Biochemist: How does an antibody grip a flexible-looking loop that is rich in carboxylates and offers little hydrophobic surface? That is the problem at this site on a DUF6221 family protein from Nocardia.

The target sequence is: MTIEEFIEARLAEDEQIAQAAAGAPWSAPMPPWVHVEAKAIAADKERLGHLGYVGTIDRDIDRTHVIRHDPAHVLRQCAALRTALKTGKTTKEIAAIWSDHSDYEPGWMTDTE

The starting Fv is: VH: EVQLQQSGAELVKPGASVKLSCTASGFSITEVFMHWVKQRPEKGLEWIGRINTFVGRTKYDPKFQDKATITADTSSNTAYLQLSSLTSEDTAVYYCAGQVSRYIEYWGQGTTLTVSS VL: DIQMTQSPASLSASVGETVTITCRASGNIDNRLAWYQQKQGKSPQLLVYNANSLEDGVPSRFSGSGSGTQYSLKINSLQPEDFGSYYCQHTKTPLTTFGGGTKLEIK

Predicted starting complex, target first:
């Protein structure tokens, strides 16, 4: 598996999960709850009509982390990473995002220039 | 040449702690996952854990979670294994091992730890 | 966690014989398997990676095979230098494990 194939597979996985996840934006108007915002529910009533609840997260700092990385945020990150990949200059740094993945190769960090 | 050089043999008393070292030459430890492996006398290999030195993340086998602490110092190109609350069950040879691809390719010479009253 | 069951635990064979060592994984590991040789008093050395690829410098009498949960190391025409212990290891997940080992004794 090349480093580019590895990155493409990881991005495709993240995009698929984000596209299937509850809508965005997410917010936490009352601890410990995480909800899809009412405007997003109204825009996709068929899928989200009774699913304004995403889940509960007890610690304020963890809840803040979660709502900052909602599905729309993830999709924007993937798009930006795909654009950065086209330069060819950040490929090994991008792959390191998934350095805990079983297909990751630490040797990709070696300068090849 | 690529080499992992481990610290010398240790003789320690029960209840103490010890810190073993593994220094890389011929490559940067930021280019590998550094693994630690335990081998008791006449026994097989037991994986302890590894460190991704680029991001500083570790993974441990659950049975070593409370026994072992793996660290690294990239400026000295050295990884460390700290073992706490030593008992006779910790008497073993400890290997560091470097993973460049998806498999361990390089092994240190091993450090013998003896825990004895 | 994926556990590796290696067999046999010990094996005795004559020079020139062919032997097979096996490893079974508790779940599919998709050929993410390595074989190591450890001679008495020495560090382990990688023999086979990706289940069937030989590391550089390993004699062609060694071969790896298998898929899914079942893997084998075969040693054709045993030589005196082949005695020692052999271990499999999966790398399917970040929590990697070794097989229990096979001690190969040559008569």
């Amino acid at each position: 598996m090349t480093i580019e194939e590895f990155i493409e597979a990881r991005l495709a996985e993240d995009e698929q999960i984000a596209q299937a996840a509850a809508g965005a934006p997410w917010s936490a108007p009352m601890p410990p709850w995480v909800h899809v915002e009412a405007k997003a529910i109204a825009a996709d009533k068929e899928r989200l009509g009774h699913l304004g609840y995403v889940g509960t997260i007890d610690r304020d700092i963890d809840r803040t982390h979660v709502i900052r990385h909602d599905p729309a945020h993830v999709l924007r990150q993937c798009a930006a990473l795909r654009t950065a990949l086209k330069t060819g200059k950040t490929t090994k740094e991008i792959a390191a995002i998934w350095s805990d993945h079983s297909d990751y190769e630490p040797g990709w960090m070696t300068d090849t220039e | 040449e690529v080499q992992l050089q481990q610290s010398g043999a240790e003789l320690v008393k029960p209840g103490a702690s010890v810190k073993l070292s593994c220094t890389a030459s011929g490559f940067s430890i930021t280019e590998v996952f550094m693994h630690w492996v335990k081998q008791r006398p006449e026994k097989g290999l037991e994986w302890i854990g590894r460190i991704n030195t680029f991001v500083g993340r570790t993974k441990y086998d659950p049975k070593f979670q409370d026994k072992a602490t793996i660290t690294a110092d990239t400026s000295s190109n050295t990884a460390y294994l700290q073992l706490s609350s030593l008992t006779s069950e910790d008497t073993a040879v400890y290997y560091c091992a470097g993973q460049v691809s998806r498999y361990i390719e390089y092994w240190g010479q091993g450090t013998t730890l003896t825990v004895s009253s | 966690d994926i556990q590796m069951t290696q067999s046999p635990a010990s094996l005795s064979a004559s020079v020139g014989e062919t032997v097979t060592i096996t490893c079974r994984a508790s779940g599919n590991i998709d050929n993410r398997l390595a074989w190591y040789q450890q001679k008495q008093g020495k560090s382990p050395q990688l023999l086979v990676y990706n289940a069937n690829s030989l590391e550089d410098g390993v004699p062609s009498r060694f071969s790896g095979s298998g898929s899914g949960t079942q893997y084998s190391l075969k040693i054709n025409s045993l030589q005196p230098e082949d005695f020692g212990s052999y271990y499999c290891q999966h790398t399917k997940t970040p929590l990697t494990t070794f097989g229990g080992g096979t001690k190969l004794e040559i008569k």

Structural biologist: Every structure and outcome here is a model's prediction, with no laboratory measurement behind it. Numbering runs sequentially along each chain, without an antibody scheme. Binder residues carry VH or VL; the others belong to the target. The starting Fv, our initial working design, has no reliable placement on the target.

Biochemist: Which way does affinity move with VH E31S/F33T?

Structural biologist: Downward, in the prediction. CDR-H1 gives up a charge and an aromatic ring, but neither design docks convincingly, so contacts cannot explain the drop.

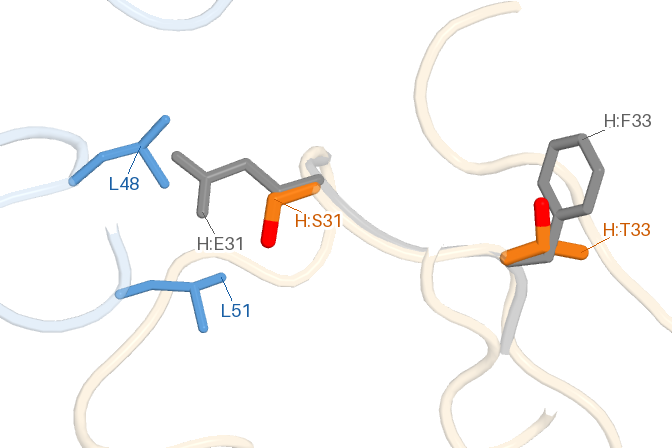
VH E31S/F33T near target Leu48 and Leu51, with the old binder laid onto the new pose, old side chains gray, new ones orange and target residues blue. Each close-up shows one of several predicted models, with close polar atoms joined by dashes; only those that persist from model to model count as bonds in the text.

Biochemist: How does VH S101N with VL R32G stack up against the working design?

Structural biologist: It is predicted to fall behind. CDR-H3 gains an amide and CDR-L1 loses a positive charge, but the placement remains too uncertain to say why that hurts.

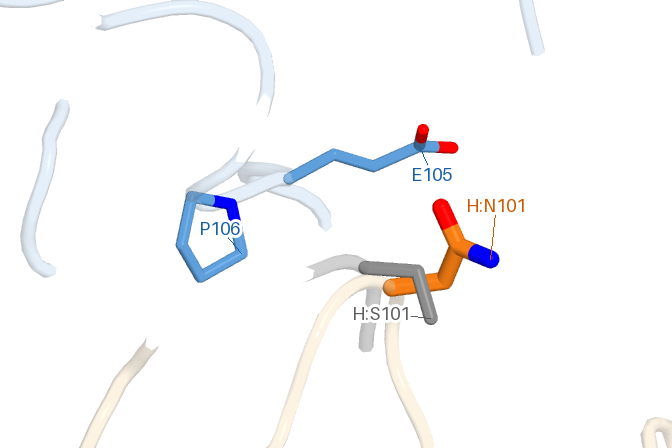
VH S101N with target Glu105 and Pro106.

Biochemist: Does VH N52H/S101K improve complementarity?

Structural biologist: Yes, predicted binding improves greatly, and this becomes the working design. A credible pose emerges, with VH His52 in CDR-H2 against target Tyr104 and VH Lys101 in CDR-H3 along Glu105. A ring beside a ring and a cation near an acid both make sense, though neither mutation can be credited alone.

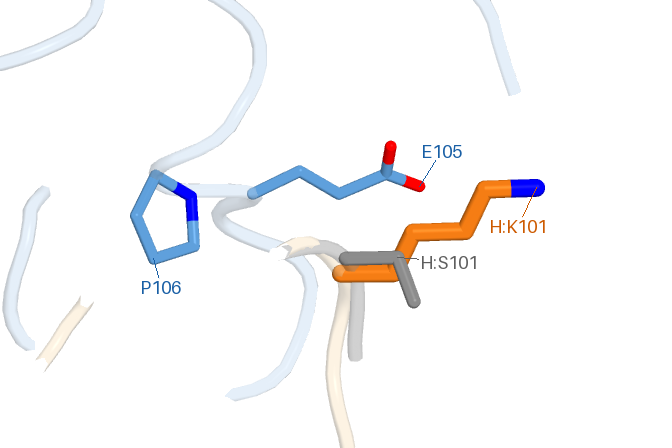
VH S101K with target Glu105 and Pro106.

Biochemist: Where does VH F33W/R102S take affinity?

Structural biologist: Sharply down, by prediction, and the pose becomes unreliable. In the working design, VH Phe33 rests against Tyr104 and Pro106, while VH Arg102 in CDR-H3 touches target Ser102 and forms a salt bridge with Asp103. Tryptophan may be too bulky, and serine cannot pair charges; either could matter.

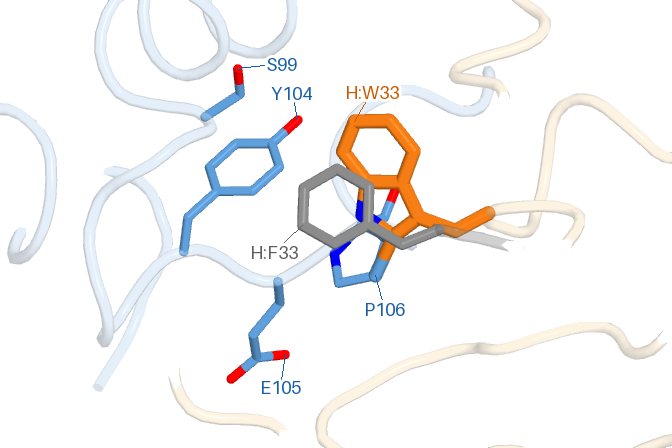
VH F33W with target Ser99, Tyr104, Glu105 and Pro106.

Biochemist: How does VH E31D/F33Q compare?

Structural biologist: It is predicted far behind, with no dependable pose. The original VH Glu31 makes a backbone-to-backbone hydrogen bond with Gly107 and touches Thr110. Aspartate could keep that bond, so I suspect the polar glutamine replacing the ring, but this pair cannot separate them.

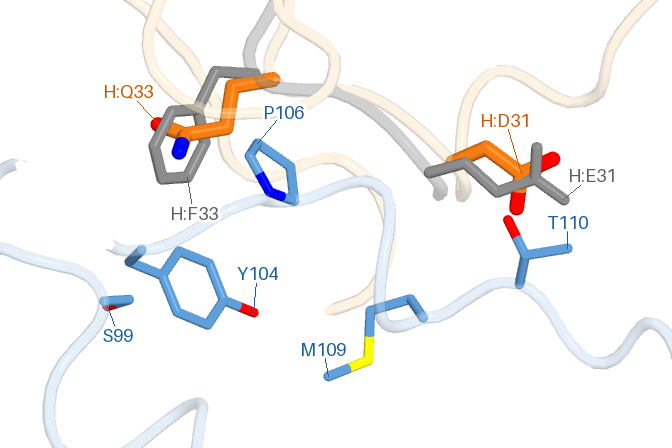
VH E31D/F33Q laid onto the earlier design's pose, with target Ser99, Tyr104, Pro106, Met109 and Thr110.

Biochemist: Does VH F54Y improve the fit?

Structural biologist: No, predicted binding is about unchanged, so phenylalanine stays. Either ring at this CDR-H2 position lies against Met109, and the added hydroxyl finds no evident partner.

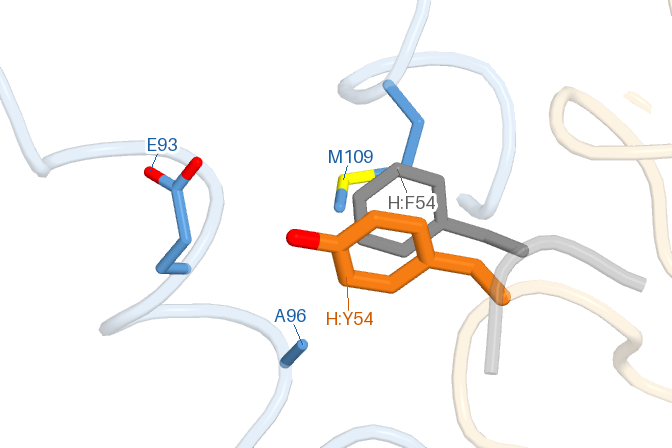
VH F54Y with target Glu93, Ala96 and Met109.

Biochemist: Which direction does affinity go with VH F33I?

Structural biologist: Steeply downward in the model, which can no longer place the Fv reliably. This isolates VH position 33. Isoleucine is hydrophobic too, so Tyr104 and Pro106 probably need the flat aromatic face that a branched side chain lacks.

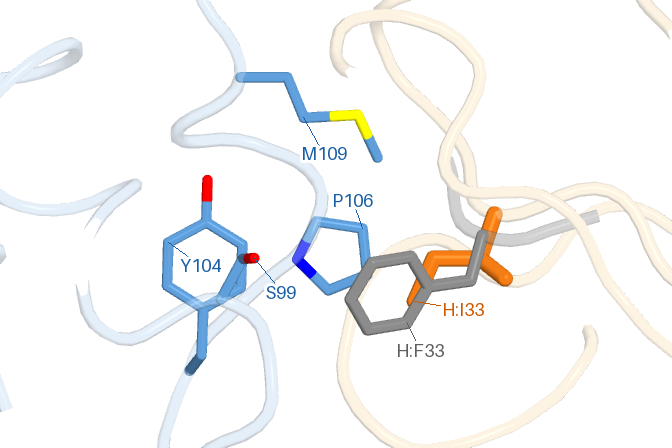
VH F33I with target Ser99, Tyr104, Pro106 and Met109.

Biochemist: Where does VH T30I/R102Y stand against the working design?

Structural biologist: Behind it, as predicted binding goes. VH position 30 only grazes Pro106 and Met109 either way. VH Tyr102 touches Asp103 and Glu105, hydrogen bonding to the former's backbone and to the latter, but the Asp103 salt bridge is gone. VL Arg32 also shifts its hydrogen bond to the backbone of target Ser102. Neutral bonds may be a poor trade for the charge pair.

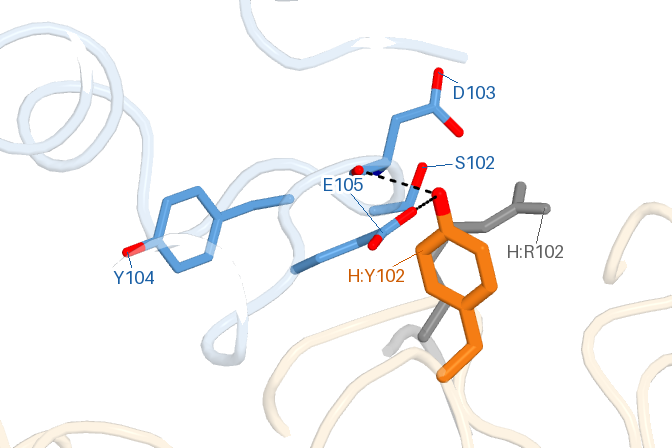
VH R102Y with target Ser102, Asp103, Tyr104 and Glu105.

Biochemist: Is complementarity better with VH R102L and VL P94A?

Structural biologist: No, modelled binding is much worse and the pose is uncertain. Leucine offers Asp103 no countercharge, while alanine removes the CDR-L3 proline ring that touches Asp100. Both losses could contribute.

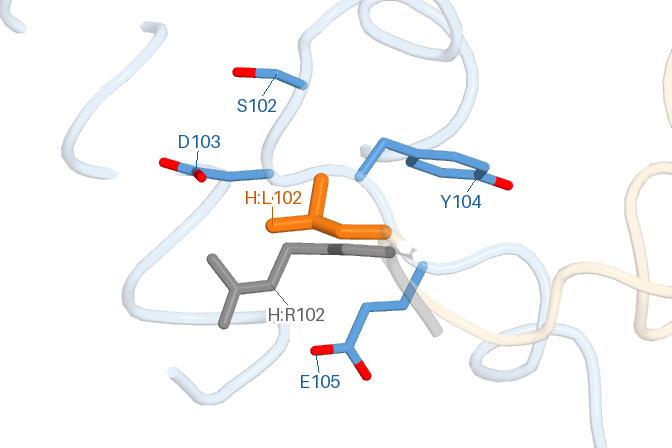
VH R102L laid onto the earlier design's pose, with target Ser102, Asp103, Tyr104 and Glu105.

Biochemist: What does VH G56N/V100R do to affinity?

Structural biologist: The prediction moves upward, and both mutations enter the working design. VH Arg100 in CDR-H3 keeps valine's backbone hydrogen bond with Gly107, settles against that glycine and adds a hydrogen bond to Thr110. VH position 56 has no consistent contact before or after, so the arginine's longer, polar reach is the likelier explanation.

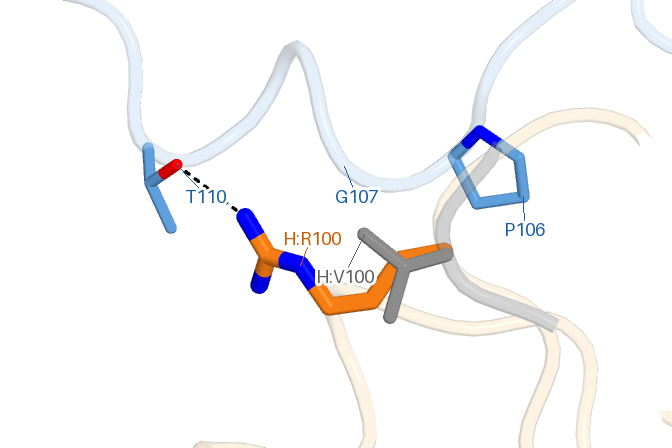
VH V100R with target Pro106, Gly107 and Thr110.

Biochemist: How does VH Q99M with VL P94I measure up?

Structural biologist: It trails badly in the prediction. The mutated positions keep their partners: VH 99 brushes Pro106 and VL 94 touches Asp100. Elsewhere, VH Glu31 gains contact with Met109, but VH Arg102 loses its packing against Asp103 and VL Arg32 against target Ser102. Replacing a rigid proline might reshape that side of the interface, though these changes do not clearly explain so large a drop.

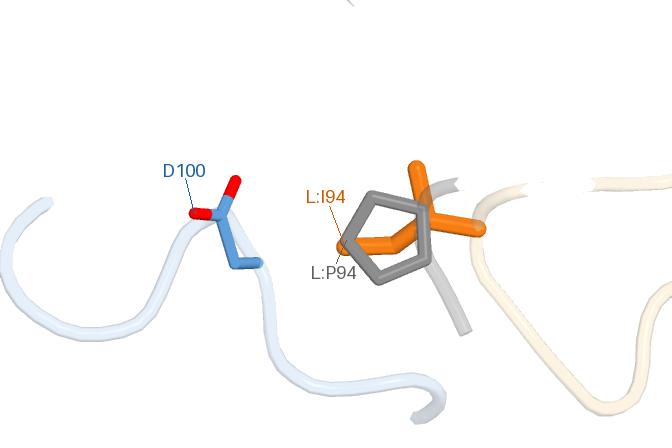
VL P94I with target Asp100.

Biochemist: Does VH R102Y with VL R32K make a better match?

Structural biologist: No, binding is expected to weaken. VH Tyr102 keeps the contact with Asp103 and adds packing and a hydrogen bond at Glu105. VL Lys32 retains the salt bridge with Asp103 and still touches target Ser102, but loses arginine's hydrogen bond to it. That loss, or less positive charge beside the acids, may outweigh the gain.

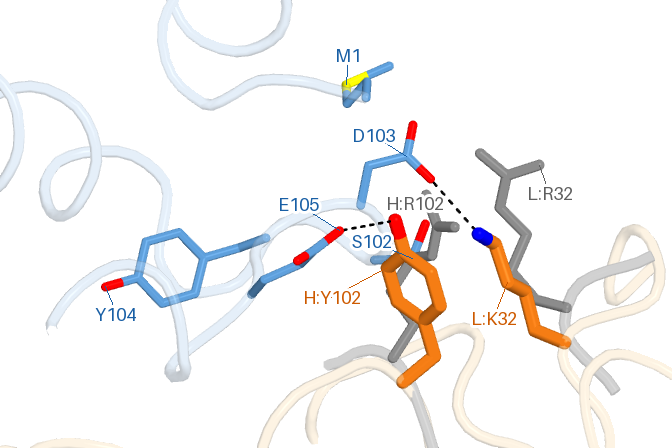
VH R102Y and VL R32K with target Met1, Ser102, Asp103, Tyr104 and Glu105.

Biochemist: Which way does affinity shift with VH E31D?

Structural biologist: Upward, the model says, so the working design takes it. VH Asp31 keeps the Gly107 backbone bond and Thr110 contact, and adds a salt bridge with Lys92 on the target helix. VH Phe54 trades Met109 for Lys92, and VH Arg100 loses its packing against Gly107. The shorter side chain seems to position its carboxylate better, which strengthens the case against glutamine in the earlier E31D/F33Q variant.

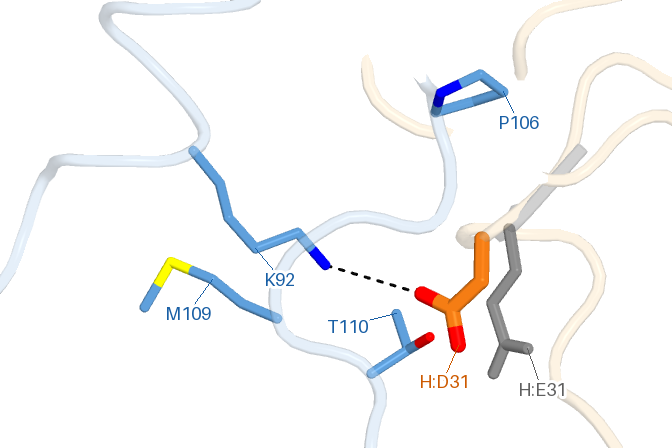
VH E31D with target Lys92, Pro106, Met109 and Thr110.

Biochemist: How does VH F33Y fare against that design?

Structural biologist: Far behind, in computed binding. The ring still meets Tyr104 and Pro106, and tyrosine adds a hydrogen bond to the Ser99 backbone, but VL Arg32 loses its bond to target Ser102. Accommodating the hydroxyl may displace the loop or cost too much desolvation. Aromaticity alone apparently is not enough.

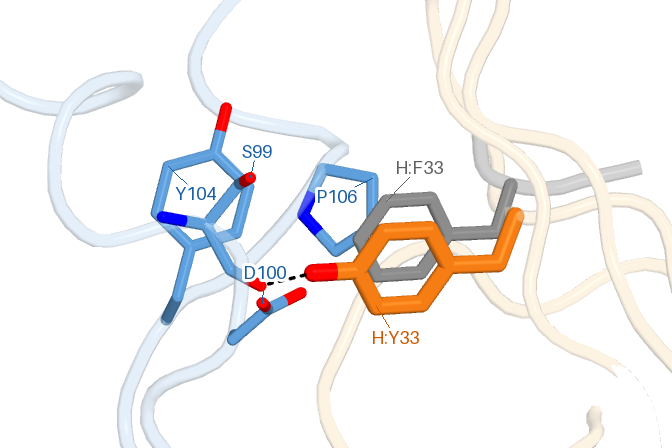
VH F33Y with target Ser99, Asp100, Tyr104 and Pro106.

Biochemist: Does VH F33I/F54Y help complementarity?

Structural biologist: No, predicted binding falls steeply and no trustworthy pose remains. In the working design, VH Phe54 lies along Lys92, Glu93 and Ala96, and VH Phe33 against Tyr104 and Pro106. Given their earlier separate results, F33I is the probable cause.

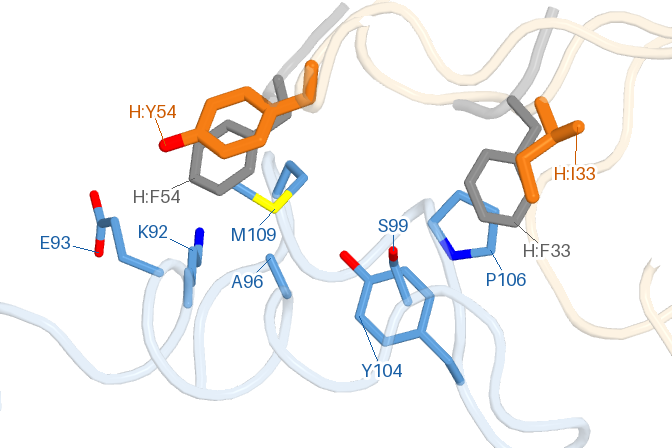
VH F33I/F54Y with target Lys92, Glu93, Ala96, Ser99, Tyr104, Pro106 and Met109.

Biochemist: Where does affinity go with VH V32M/R100W?

Structural biologist: It stays about put in the prediction, and we keep the working design. VH position 32 only skims Pro106 either way. VH Trp100 preserves the Gly107 backbone bond and exchanges the Thr110 hydrogen bond for packing against Gly107 and Met109, while VH Arg102 gains packing against Glu105. The gains and loss plausibly cancel.

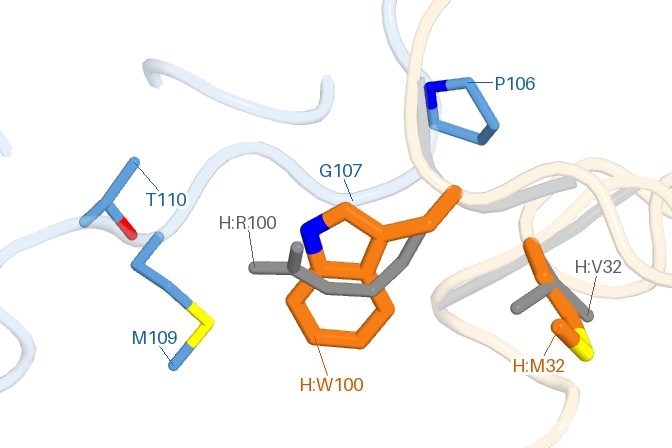
VH V32M/R100W with target Pro106, Gly107, Met109 and Thr110.

Biochemist: How does VH D31Y stack up?

Structural biologist: Far behind, according to the model. Tyrosine keeps the Gly107 bond and Thr110 contact, and both it and VH Phe54 now touch Met109, but the Lys92 salt bridge disappears. Extra hydrophobic contact seems unable to replace a well-placed carboxylate.

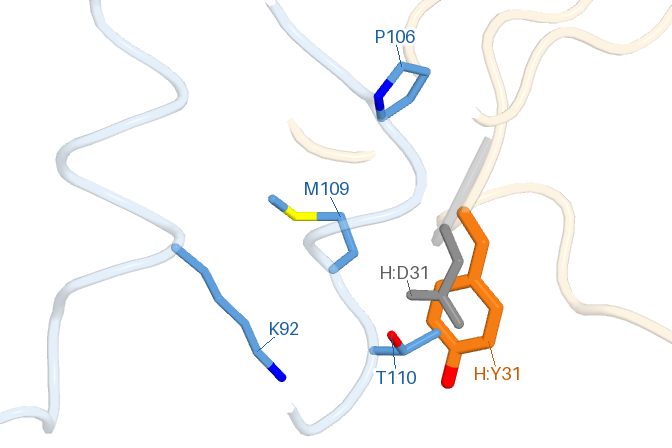
VH D31Y with target Lys92, Pro106, Met109 and Thr110.

Biochemist: Does VH F54Y/K101T improve the interface?

Structural biologist: No, modelled binding worsens. VH Tyr54 keeps Ala96 but leaves Lys92 and Glu93 for Met109, and VH Thr101 still touches Glu105, without lysine's charge. The salt bridges from VH Asp31 to Lys92 and VH Arg102 to Glu105 vanish, as does VL Arg32's hydrogen bond to target Ser102. F54Y was neutral earlier, but the ring's surroundings have changed, so either mutation could be responsible.

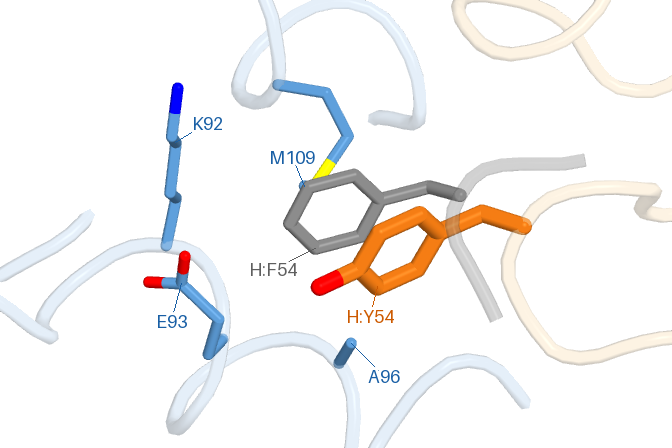
VH F54Y with target Lys92, Glu93, Ala96 and Met109.

Biochemist: Which design comes out best overall?

Structural biologist: The one carrying VH E31D/N52H/G56N/V100R/S101K. It is predicted to bind far better than the start, with moderate confidence in its interface.

Its sequence is: VH: EVQLQQSGAELVKPGASVKLSCTASGFSITDVFMHWVKQRPEKGLEWIGRIHTFVNRTKYDPKFQDKATITADTSSNTAYLQLSSLTSEDTAVYYCAGQRKRYIEYWGQGTTLTVSS VL: DIQMTQSPASLSASVGETVTITCRASGNIDNRLAWYQQKQGKSPQLLVYNANSLEDGVPSRFSGSGSGTQYSLKINSLQPEDFGSYYCQHTKTPLTTFGGGTKLEIK

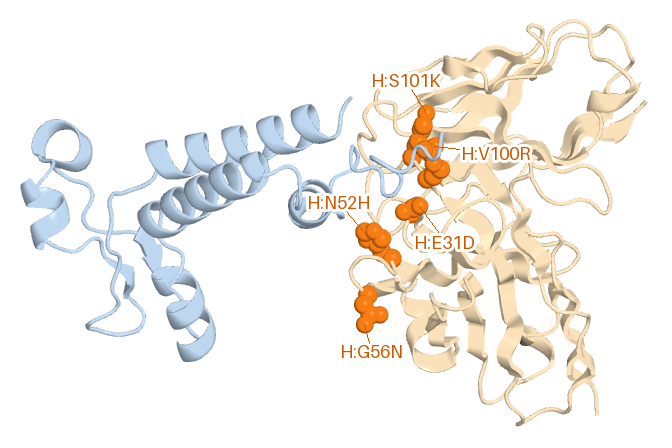
The whole final complex, with the target pale blue, the binder pale orange and side chains that differ from the start as orange spheres.

Biochemist: So what does this target want from a binder?

Structural biologist: The predictions favor rings at the center and matched charges around them. VH Phe33 covers Tyr104 and Pro106, with VH His52 also against Tyr104 and VH Phe54 along the helix.

The target's acids are met by cations: VH Arg50 and VH Lys59 pair with Asp100, VL Arg32 with Asp103, and VH Arg102 with Asp103 and Glu105, while VH Lys101 lies along Glu105. Target Lys92 favors a short acid, VH Asp31. The backbones at VH 31 and 100 hold Gly107, and VH 100 appears to accept either arginine or tryptophan.

The predictions argue against replacing VH Phe33, even with tyrosine, or putting a bulky neutral ring at VH 31. Variants that replace VH Arg102, VL Arg32 or VL Pro94 also fare worse, although always alongside another mutation. Above all, avoid adding a contact at the expense of the surrounding salt bridges and hydrogen bonds.